# Designing a nanobody against a DUF1667 domain-containing protein

Target, from an Oscillospiraceae bacterium: MNRELTCIICPKGCLLRVEGNESDLIATGNACPRGAQYAKQECTNPVRTLTTVLRVSNRCDTMVAVKTLRPIPKAAIPAAMAQLRNITVTAPVSIGDTVLDDLFGSPVVVTKGAE

Starting nanobody (VHH): QVQLQESGGGLVQPGGSLRLSCAASGDLSSINFVGWYRQAPGHQRELVAVKTSDGKAYYTESVKGRFTISRDNARKMVYLQMNSLKPEDTAVYYCNAKRLEPRGRRYSYVSYWGQGTQVTVSS

Backbone model:
């Protein structure tokens, strides 16, 4: 493996290089240890926080905002979105409420509610 | 209750093809998704493909264009056609079905799993 990527951990945007095989990766170009960890994670098992909206069943034209509480595998995002399309919520819904117990290793929680 | 049984695994050369089958039985009326996952030694189980009840299919990036998930509702079968196989595709492959269940004010997807079938891609 020999990849270049831009670090997204902080505004510095370090240019990172990851070399080696998946069992013995070396990351360089990072200004901090978190940059090296990010580079190795991105090249082996990238994760992302999923954010989206869900329909409110008992309100007209109303949506709530939700996110995964923890980052989930990037590869799972399309399937995760498909699973969320089956879910509607019933108002009232408050920030912090859990709407789905597990989505690829994370609960899905409300970030903007509805009365 | 849903029972799943995989078959069709085996040893194949790089560039070869295999078709995995998953026979389903039990109460399938409320199944929202069917899919395939795989687990290599020393790795976590990972998504390979999922097919929704409305017929759309989703694939992990490493298998797009090579693998095809399909479903035969009349025969209660789920398939995974695997083409252009690579050594990194070596894993135990698991059939999965998911049902959405309300749990009070929240939901859960309840998963049903098969026993797994070994796919080995080697020289």
């Amino acid at each position: 493996m020999n990849r270049e990527l831009t670090c997204i951990i902080c505004p510095k945007g370090c240019l990172l290089r990851v070399e080696g095989n998946e069992s013995d990766l070396i990351a360089t170009g990072n200004a901090c240890p978190r940059g090296a960890q990010y580079a190795k994670q991105e090249c082996t098992n990238p994760v992302r926080t999923l954010t989206t909206v869900l329909r409110v069943s008992n309100r007209c034209d109303t949506m709530v905002a939700v996110k995964t509480l923890r980052p989930i595998p990037k590869a799972a995002i399309p399937a995760a979105m498909a699973q969320l399309r089956n879910i509607t919520v019933t108002a009232p819904v408050s920030i912090g409420d859990t709407v789905l117990d597990d989505l690829f290793g994370s609960p899905v929680v409300v970030t903007k509610g509805a009365e | 209750q849903v029972q799943l049984q995989e078959s069709g695994g085996g040893l194949v050369q790089p560039g070869g093809s295999l078709r995995l089958s998953c026979a389903a039985s039990g109460d399938l009326s409320s199944i929202n998704f069917v899919g395939w996952y795989r687990q290599a030694p020393g790795h976590q189980r990972e998504l390979v493909a999922v097919k929704t009840s409305d017929g759309k299919a989703y694939y992990t990036e490493s298998v797009k264009g090579r693998f095809t998930i399909s479903r035969d509702n009349a025969r209660k079968m789920v398939y995974l056609q695997m083409n252009s196989l690579k050594p990194e595709d070596t894993a135990v492959y698991y059939c999965n079905a998911k049902r959405l269940e309300p749990r009070g004010r929240r939901y859960s997807y309840v998963s049903y799993w098969g026993q797994g079938t070994q796919v080995t891609v080697s020289s």

The site combined a target helix carrying Ala79, Ala82, Gln83, Arg85 and Asn86 with a loop region running from Ile87 to Phe104. Initially, the binder's CDR1 and CDR2 faced the helix, while CDR3 reached from it along the loop and paired backbone to backbone with target Val99 and Asp101. Numbering is sequential along each chain rather than by an antibody scheme.

All structures and outcomes here are computed predictions, untested by experiment. Each step modified the current lead, the best design up to that point.

## The helix face and adjoining loop

Following F33R + R105Y in step 1, the complex showed impaired predicted binding. Binder Phe33 had rested against target Ala82, Gln83 and Asn86, and binder Arg105 had hydrogen-bonded to the backbone of target Thr90 and Pro92. The variant could not be placed reliably, so neither replacement could be singled out, and the starting design stayed.

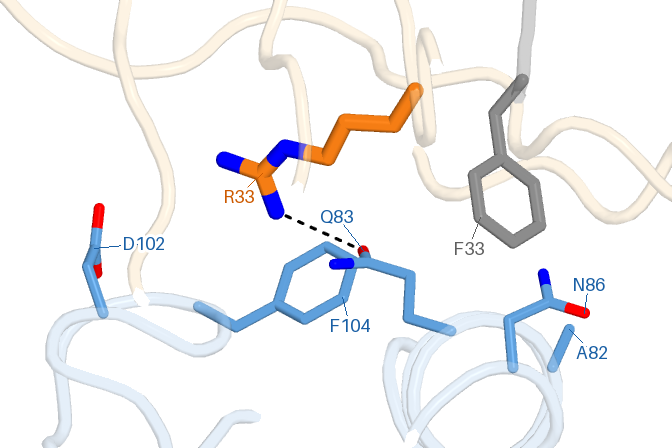
F33R, with the old side chain in gray, the new one in orange, and target residues including Ala82, Gln83 and Asn86 in blue. The close-ups each come from a single predicted structure, whose polar contacts are dashed; some don't hold up in repeat predictions, and the text doesn't count them.

Step 2, K56T + R103S, was a predicted improvement and became the current lead. Binder Lys56 had lacked a stable partner, whereas the compact Thr56 sat against target Pro78 and Ala79. Binder Arg103 had only grazed target Asp101, and Ser103 made no lasting contact. The pose also shifted: binder Asp54 gained a salt bridge to target Arg85, binder Tyr58 moved from target Pro78 to Pro73 and Ala75, and binder Val50 left target Ala79. The gain may have come from this reseating as a whole.

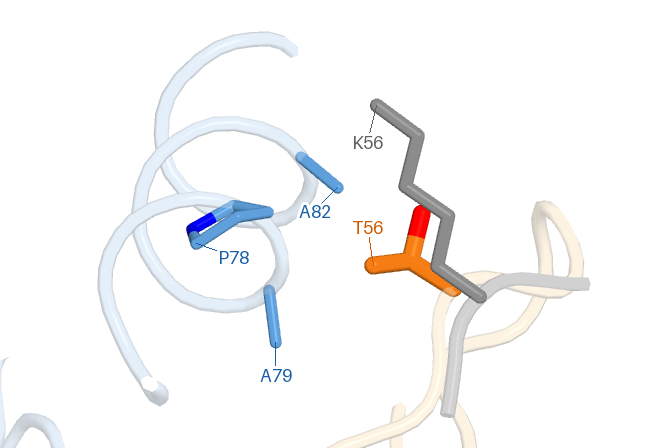
K56T near target Pro78, Ala79 and Ala82, with the old binder laid onto the new pose.

Against the current lead, the L100V variant of step 3 lost on predicted affinity and was dropped. Both leucine and valine at binder position 100 touched target Ile87, and binder Tyr107 even added a contact with target Val99. The contacts did not explain the loss, though the shorter valine may have filled the space less well.

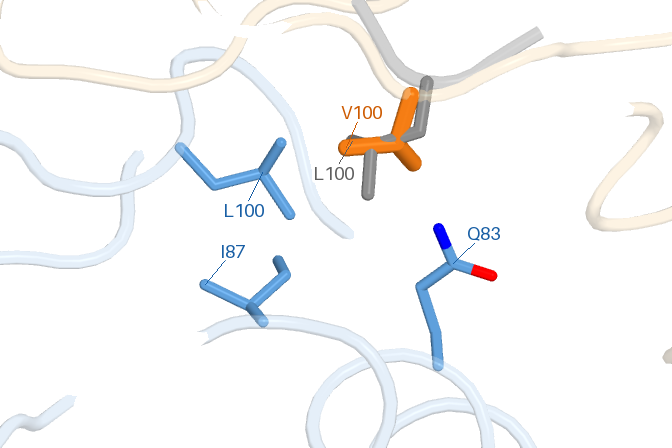
Binder L100V beside target Gln83, Ile87 and Leu100.

Following N32D in step 4, modelled binding improved, and the replacement was kept. Binder residue 32 hydrogen-bonded to target Gln83 through its backbone both before and after, while binder Tyr107 gained packing against target Leu100. Aspartate adds a negative charge with almost no change of shape, but no new side-chain contact at position 32 accounted for the benefit.

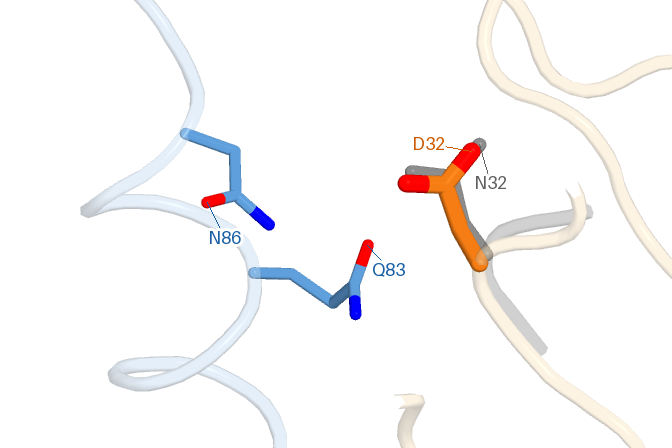
N32D beside target Gln83 and Asn86.

## CDR3 along the target loop

Step 5, R105Y + Y109V, was a large predicted regression from the current lead. Binder Arg105 had hydrogen-bonded to the backbone of target Pro92, while binder Tyr109 had hydrogen-bonded to target Gln83 and leaned on target Leu100. Valine offers neither tyrosine's reach nor its hydroxyl. As with the earlier Tyr105 variant, no dependable pose emerged.

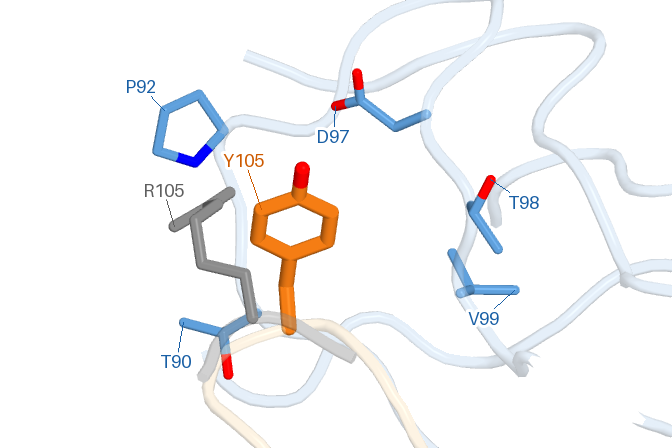
R105Y near target Thr90, Pro92 and Asp97 to Val99.

The D32Q + R106I variant of step 6 lost heavily on predicted affinity. Binder Gln32 kept the backbone bond to target Gln83, and binder Thr52 gained contact with that residue. Binder Arg106 had lain across target Thr98 and Val99 and formed a salt bridge with Asp101, but Ile106 retained only Thr98. The missing charge pair was a likely cause, although the loss of binder Asp32 could also have mattered.

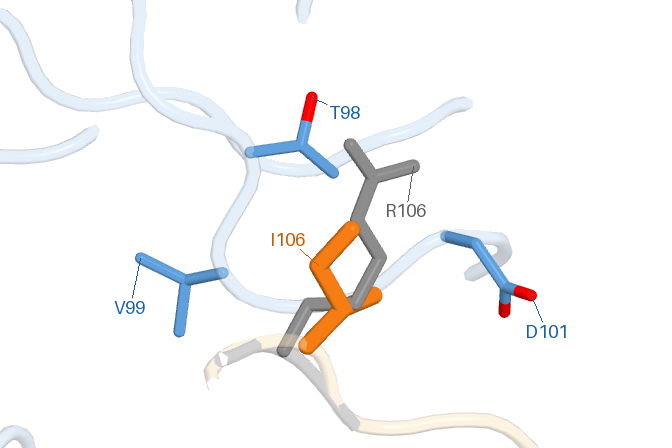
R106I beside target Thr98, Val99 and Asp101.

Following R106P + Y107G in step 7, predicted binding was severely impaired, and the model found no convincing placement. Besides the salt bridge of binder Arg106, this pair removed the ring of binder Tyr107, which had covered target Ile87 and Leu100 and hydrogen-bonded to the Thr88 backbone. Proline's constrained ring and glycine's flexibility may also have disturbed the backbone pairing with target Val99 and Asp101.

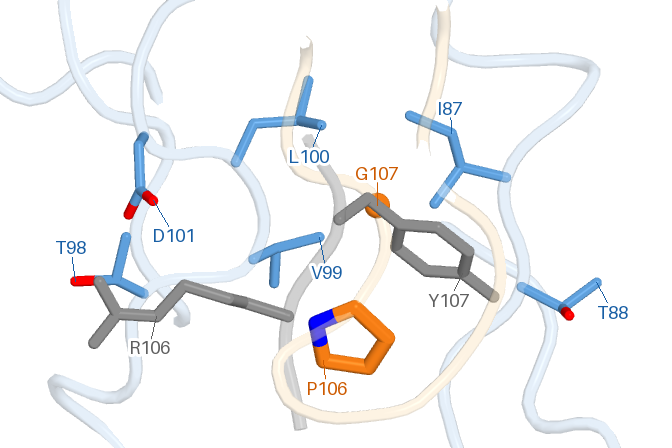
R106P + Y107G near target Ile87, Thr88 and Thr98 to Asp101.

Step 8, D32E + R106S, fell far behind the current lead in predicted binding. Glutamate preserved the charge of binder residue 32, near target Gln83, but lengthened it. Serine at binder position 106 could not reproduce arginine's long aliphatic stem or its charge pairing with target Asp101. With the pose uncertain, the two effects could not be separated.

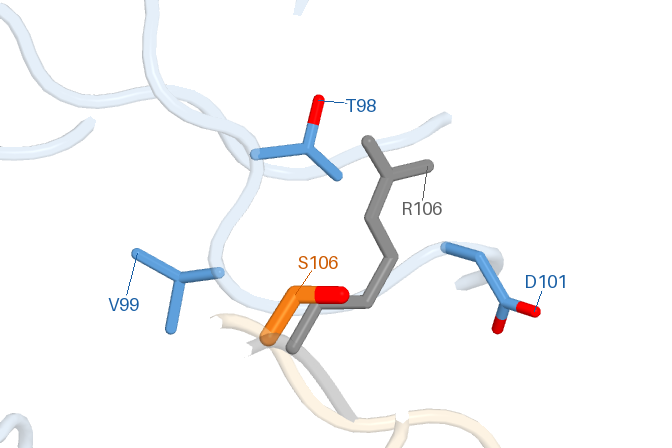
R106S beside target Thr98, Val99 and Asp101.

## Around Arg85, Pro92 and the helix alanines

Against the current lead, the D32L + D54M variant of step 9 lost badly on predicted affinity. Binder Asp32 had sat at target Gln83, and binder Asp54 had paired with target Arg85. Both acids became hydrophobic, which ruled out that salt bridge and probably suited this polar part of the helix poorly. No reliable complex was obtained.

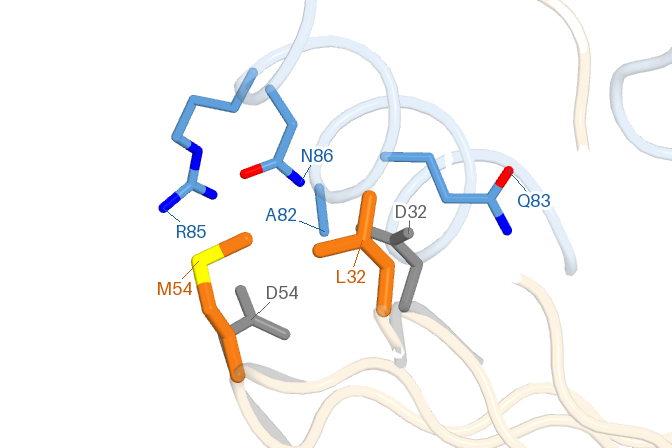
D32L + D54M near target Ala82, Gln83, Arg85 and Asn86.

Following R105W in step 10, modelled binding was greatly impaired. Binder residue 105 gave up its hydrogen bond to the target Pro92 backbone and instead lay on target Asp97, Thr98 and Val99. Binder Tyr107 also lost contact with target Leu100. This single replacement suggested that aromatic packing here was a poor substitute for a polar group reaching the target backbone.

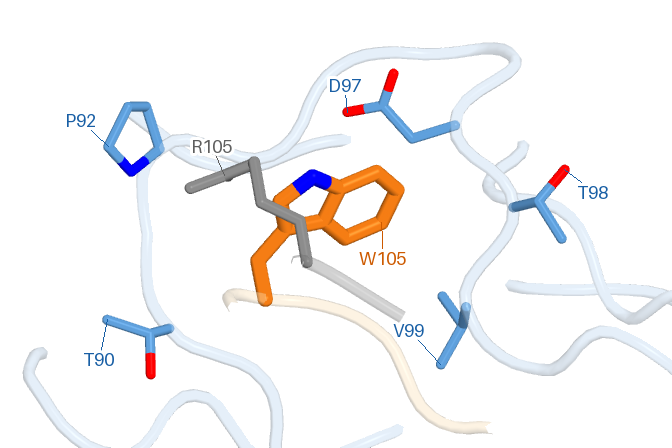
R105W among target Thr90, Pro92, Asp97, Thr98 and Val99.

Step 11, F33L + T52I, was a predicted regression. Binder Phe33 had touched target Gln83 and Phe104 in the current lead, and Leu33 kept only Gln83. Binder Thr52 had touched target Ala79, and Ile52 extended this to Ala82 and Gln83. Meanwhile, binder Tyr107 lost its bond to the target Thr88 backbone. The larger side chain at 52 may have crowded the helix, but it was not tested alone.

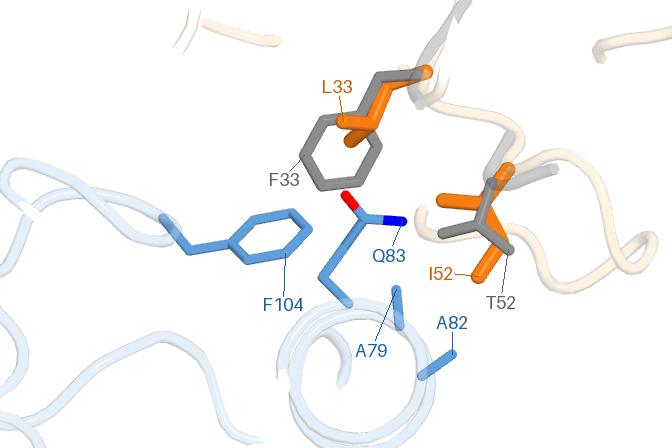
F33L + T52I near target Ala79, Ala82, Gln83 and Phe104.

## The tyrosines and polar contacts of CDR2 and CDR3

The Y58W + Y109F variant of step 12 lost by a wide margin on predicted affinity. Binder Tyr58 had nestled among target Pro73, Ala75, Ala76 and Phe104, where tryptophan may have been too bulky. Phenylalanine at binder position 109 lacked the hydroxyl needed for the side-chain bond to target Gln83. Although both positions stayed aromatic, the model could not settle on a pose.

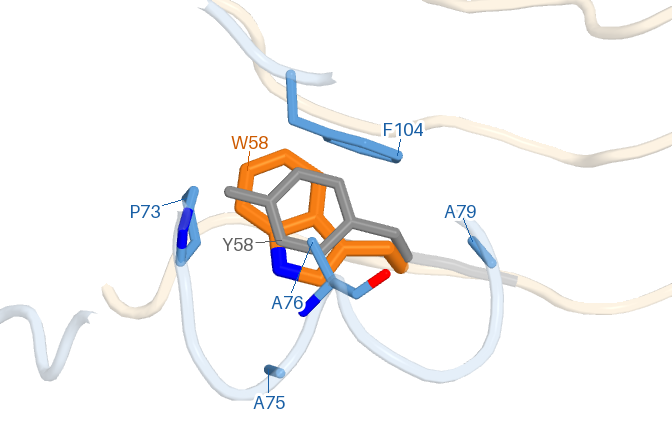
Y58W among target Pro73, Ala75, Ala76, Ala79 and Phe104.

Following D54I + S108M in step 13, the complex showed weaker predicted binding. Binder residue 54 exchanged its salt bridge with target Arg85 for packing on Ala82. Binder residue 108 went from hydrogen-bonding with target Asp101 to merely touching it, and binder Tyr107 lost target Leu100. Nonpolar contact apparently did not make up for leaving these charged target residues with fewer polar partners.

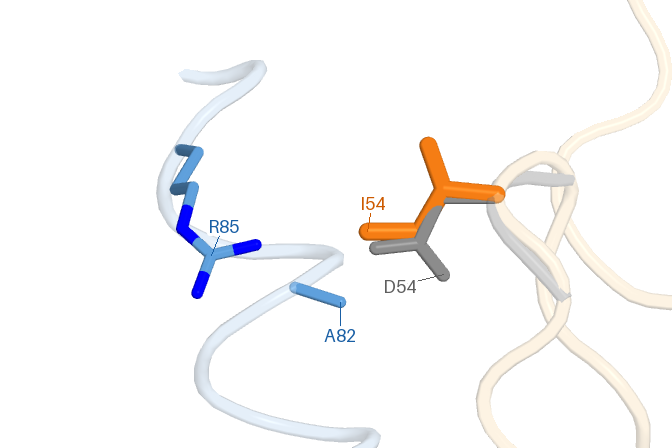
D54I beside target Ala82 and Arg85.

Step 14, Y107F, brought essentially no predicted change from the current lead and was not adopted. Binder Phe107 kept the packing on target Ile87 and the backbone pairing with Val99 and Asp101, while losing the Thr88 hydrogen bond and the contact with target Leu100. The hydroxyl therefore seemed dispensable, with the ring and backbone probably doing most of the work.

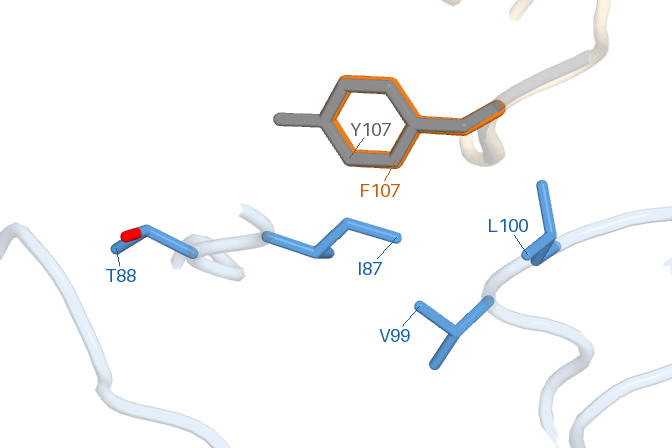
Y107F beside target Ile87, Thr88, Val99 and Leu100.

## The Val89–Pro92 segment and Gln83

Against the current lead, the F33L + R105N variant of step 15 won on predicted affinity, and both replacements were carried forward. Binder Leu33 again kept target Gln83 and lost Phe104. Binder residue 105 traded its bond to the target Pro92 backbone for one to the Thr90 backbone, and added packing on Val89. Binder Arg106 lost contact with target Val99. A short amide plausibly fitted this stretch well, although R105N was never tested alone. The result also made T52I the likelier problem in step 11.

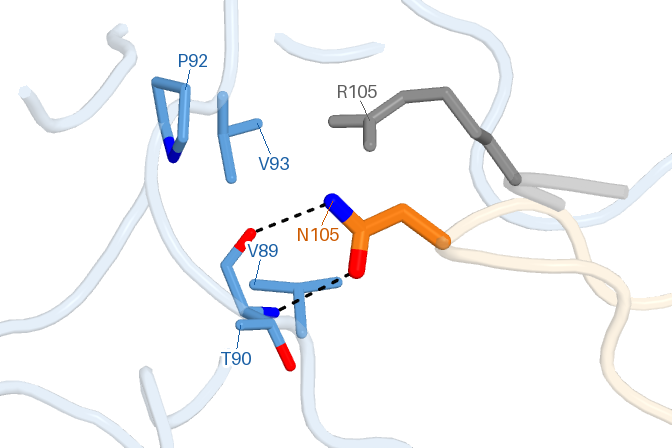
R105N near target Val89, Thr90, Pro92 and Val93.

Following N105R + R106P in step 16, predicted binding was strongly impaired. Binder Arg105 gave up target Val89 but bonded to the backbone of Thr90 and Pro92 and formed a salt bridge with Asp97. Binder Pro106 touched target Thr98, Leu100 and Asp101 but could not pair with the Asp101 charge. Since earlier leads had tolerated Arg105, proline was the stronger suspect, and the neighboring salt bridge evidently did not compensate.

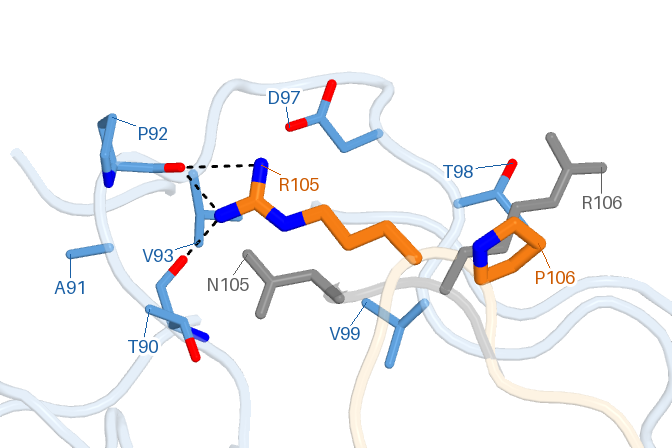
N105R + R106P along target Thr90 to Val93 and Asp97 to Val99.

## Binder positions 33, 52 and their neighbors

Step 17, L33Y + T52A, left predicted binding about level with the current lead, which was retained. Binder residue 33 moved from target Gln83 to Ala79 and Phe104, also hydrogen-bonding to the Ala79 backbone. Binder Thr52 had rested on target Ala79 and Ala82, whereas Ala52 only brushed Ala82. At target Gln83, binder Asp32 swapped its backbone bond for another hydrogen bond and packing, and binder Leu100 gained contact. These gains and losses may have cancelled.

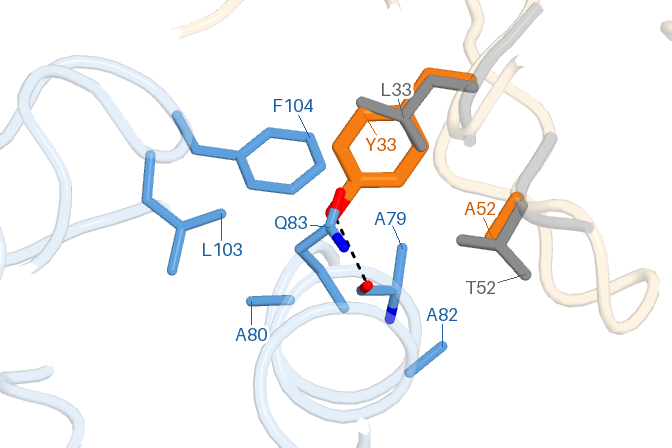
L33Y + T52A near target Ala79, Ala82, Gln83 and Phe104.

The T52L + S108L variant of step 18 lost substantially on predicted affinity. Binder Leu52 shifted from target Ala79 toward Gln83 while keeping Ala82, and binder Asp32 lost its backbone bond to Gln83. Binder Leu108 touched target Asp101 without serine's hydrogen bond. Nearby, binder Asn105 left target Val89 for an added bond to the Pro92 backbone, and binder Arg106 packed against target Val99 in place of Asp101. Crowding at the helix and the lost polar contact could both have contributed.

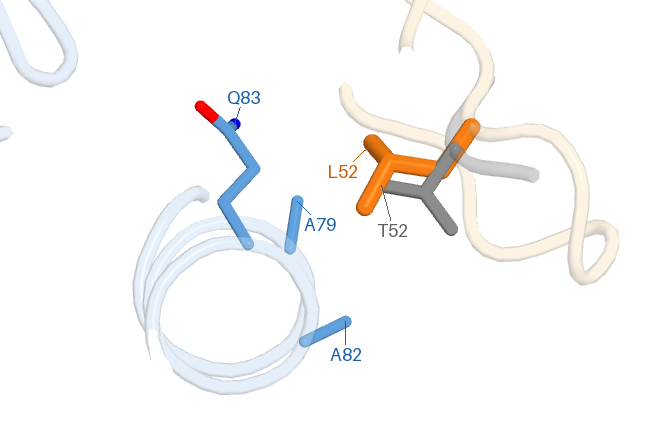
T52L beside target Ala79, Ala82 and Gln83.

Following T52S + S53K in step 19, modelled binding was essentially unchanged, and the pair was not kept. Binder Ser52 only skimmed target Ala82 and Gln83, where threonine had sat against Ala79 and Ala82. Neither serine nor lysine at binder position 53 engaged the target consistently. As in step 17, a smaller residue at 52 appeared acceptable.

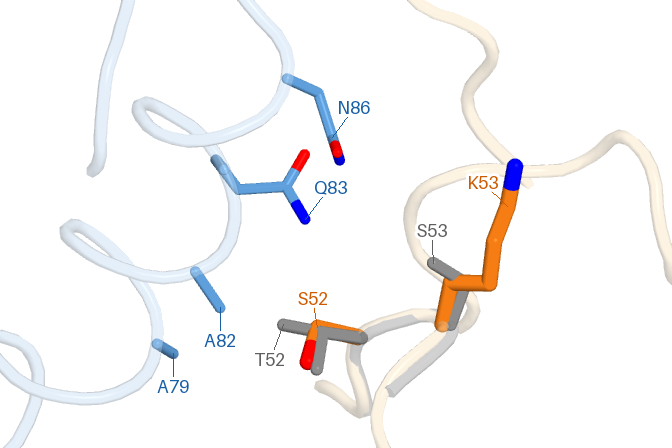
T52S + S53K near target Ala79, Ala82, Gln83 and Asn86.

## The complete interface

The best design came from step 15 and carried N32D + F33L + K56T + R103S + R105N. It was predicted to bind far better than the starting nanobody, with a confidently modelled interface.

Final sequence: QVQLQESGGGLVQPGGSLRLSCAASGDLSSIDLVGWYRQAPGHQRELVAVKTSDGTAYYTESVKGRFTISRDNARKMVYLQMNSLKPEDTAVYYCNAKRLEPSGNRYSYVSYWGQGTQVTVSS

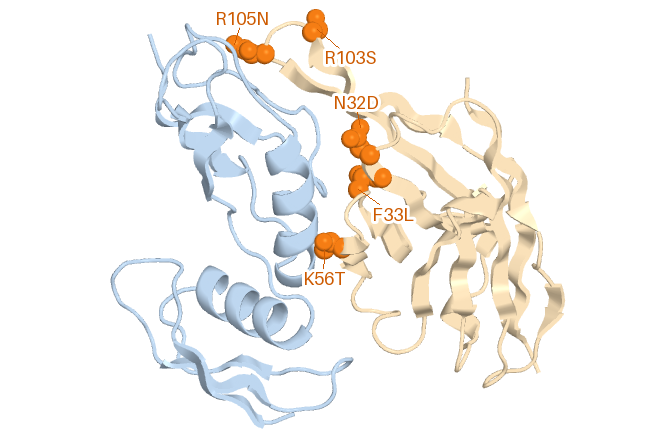
The whole final complex, with the target in pale blue, the binder in pale orange and side chains that differ from the start as orange spheres.

## What this target wants from a binder

Along the target loop, the predictions favored a CDR3 that paired with the backbone of Val99 and Asp101 and laid an aromatic ring, binder Tyr107 or Phe107, on target Ile87. Target Asp101 appeared to want charged and polar partners, supplied by binder Arg106 and Ser108. Binder position 105 did best with asparagine reaching the target backbone and also accepted arginine. At binder position 100, leucine was preferred to valine.

On the helix, the predictions favored binder Asp32 and Tyr109 at target Gln83, binder Asp54 opposite target Arg85, and compact residues at binder positions 52 and 56 against the target's alanines and Pro78. Binder Tyr58 covered the patch formed by target Pro73, Ala75, Ala76 and Phe104. Binder position 33 was more permissive, accommodating phenylalanine, leucine or tyrosine.

The models argued against aromatics at binder position 105, removal of Arg106, leucine or isoleucine at 52, and hydrophobic residues at 54 or 108. Apart from R105W, these cautions came from paired replacements and so are less certain individually. Overall, added hydrophobic contact was not predicted to repay the loss of well-placed polar interactions.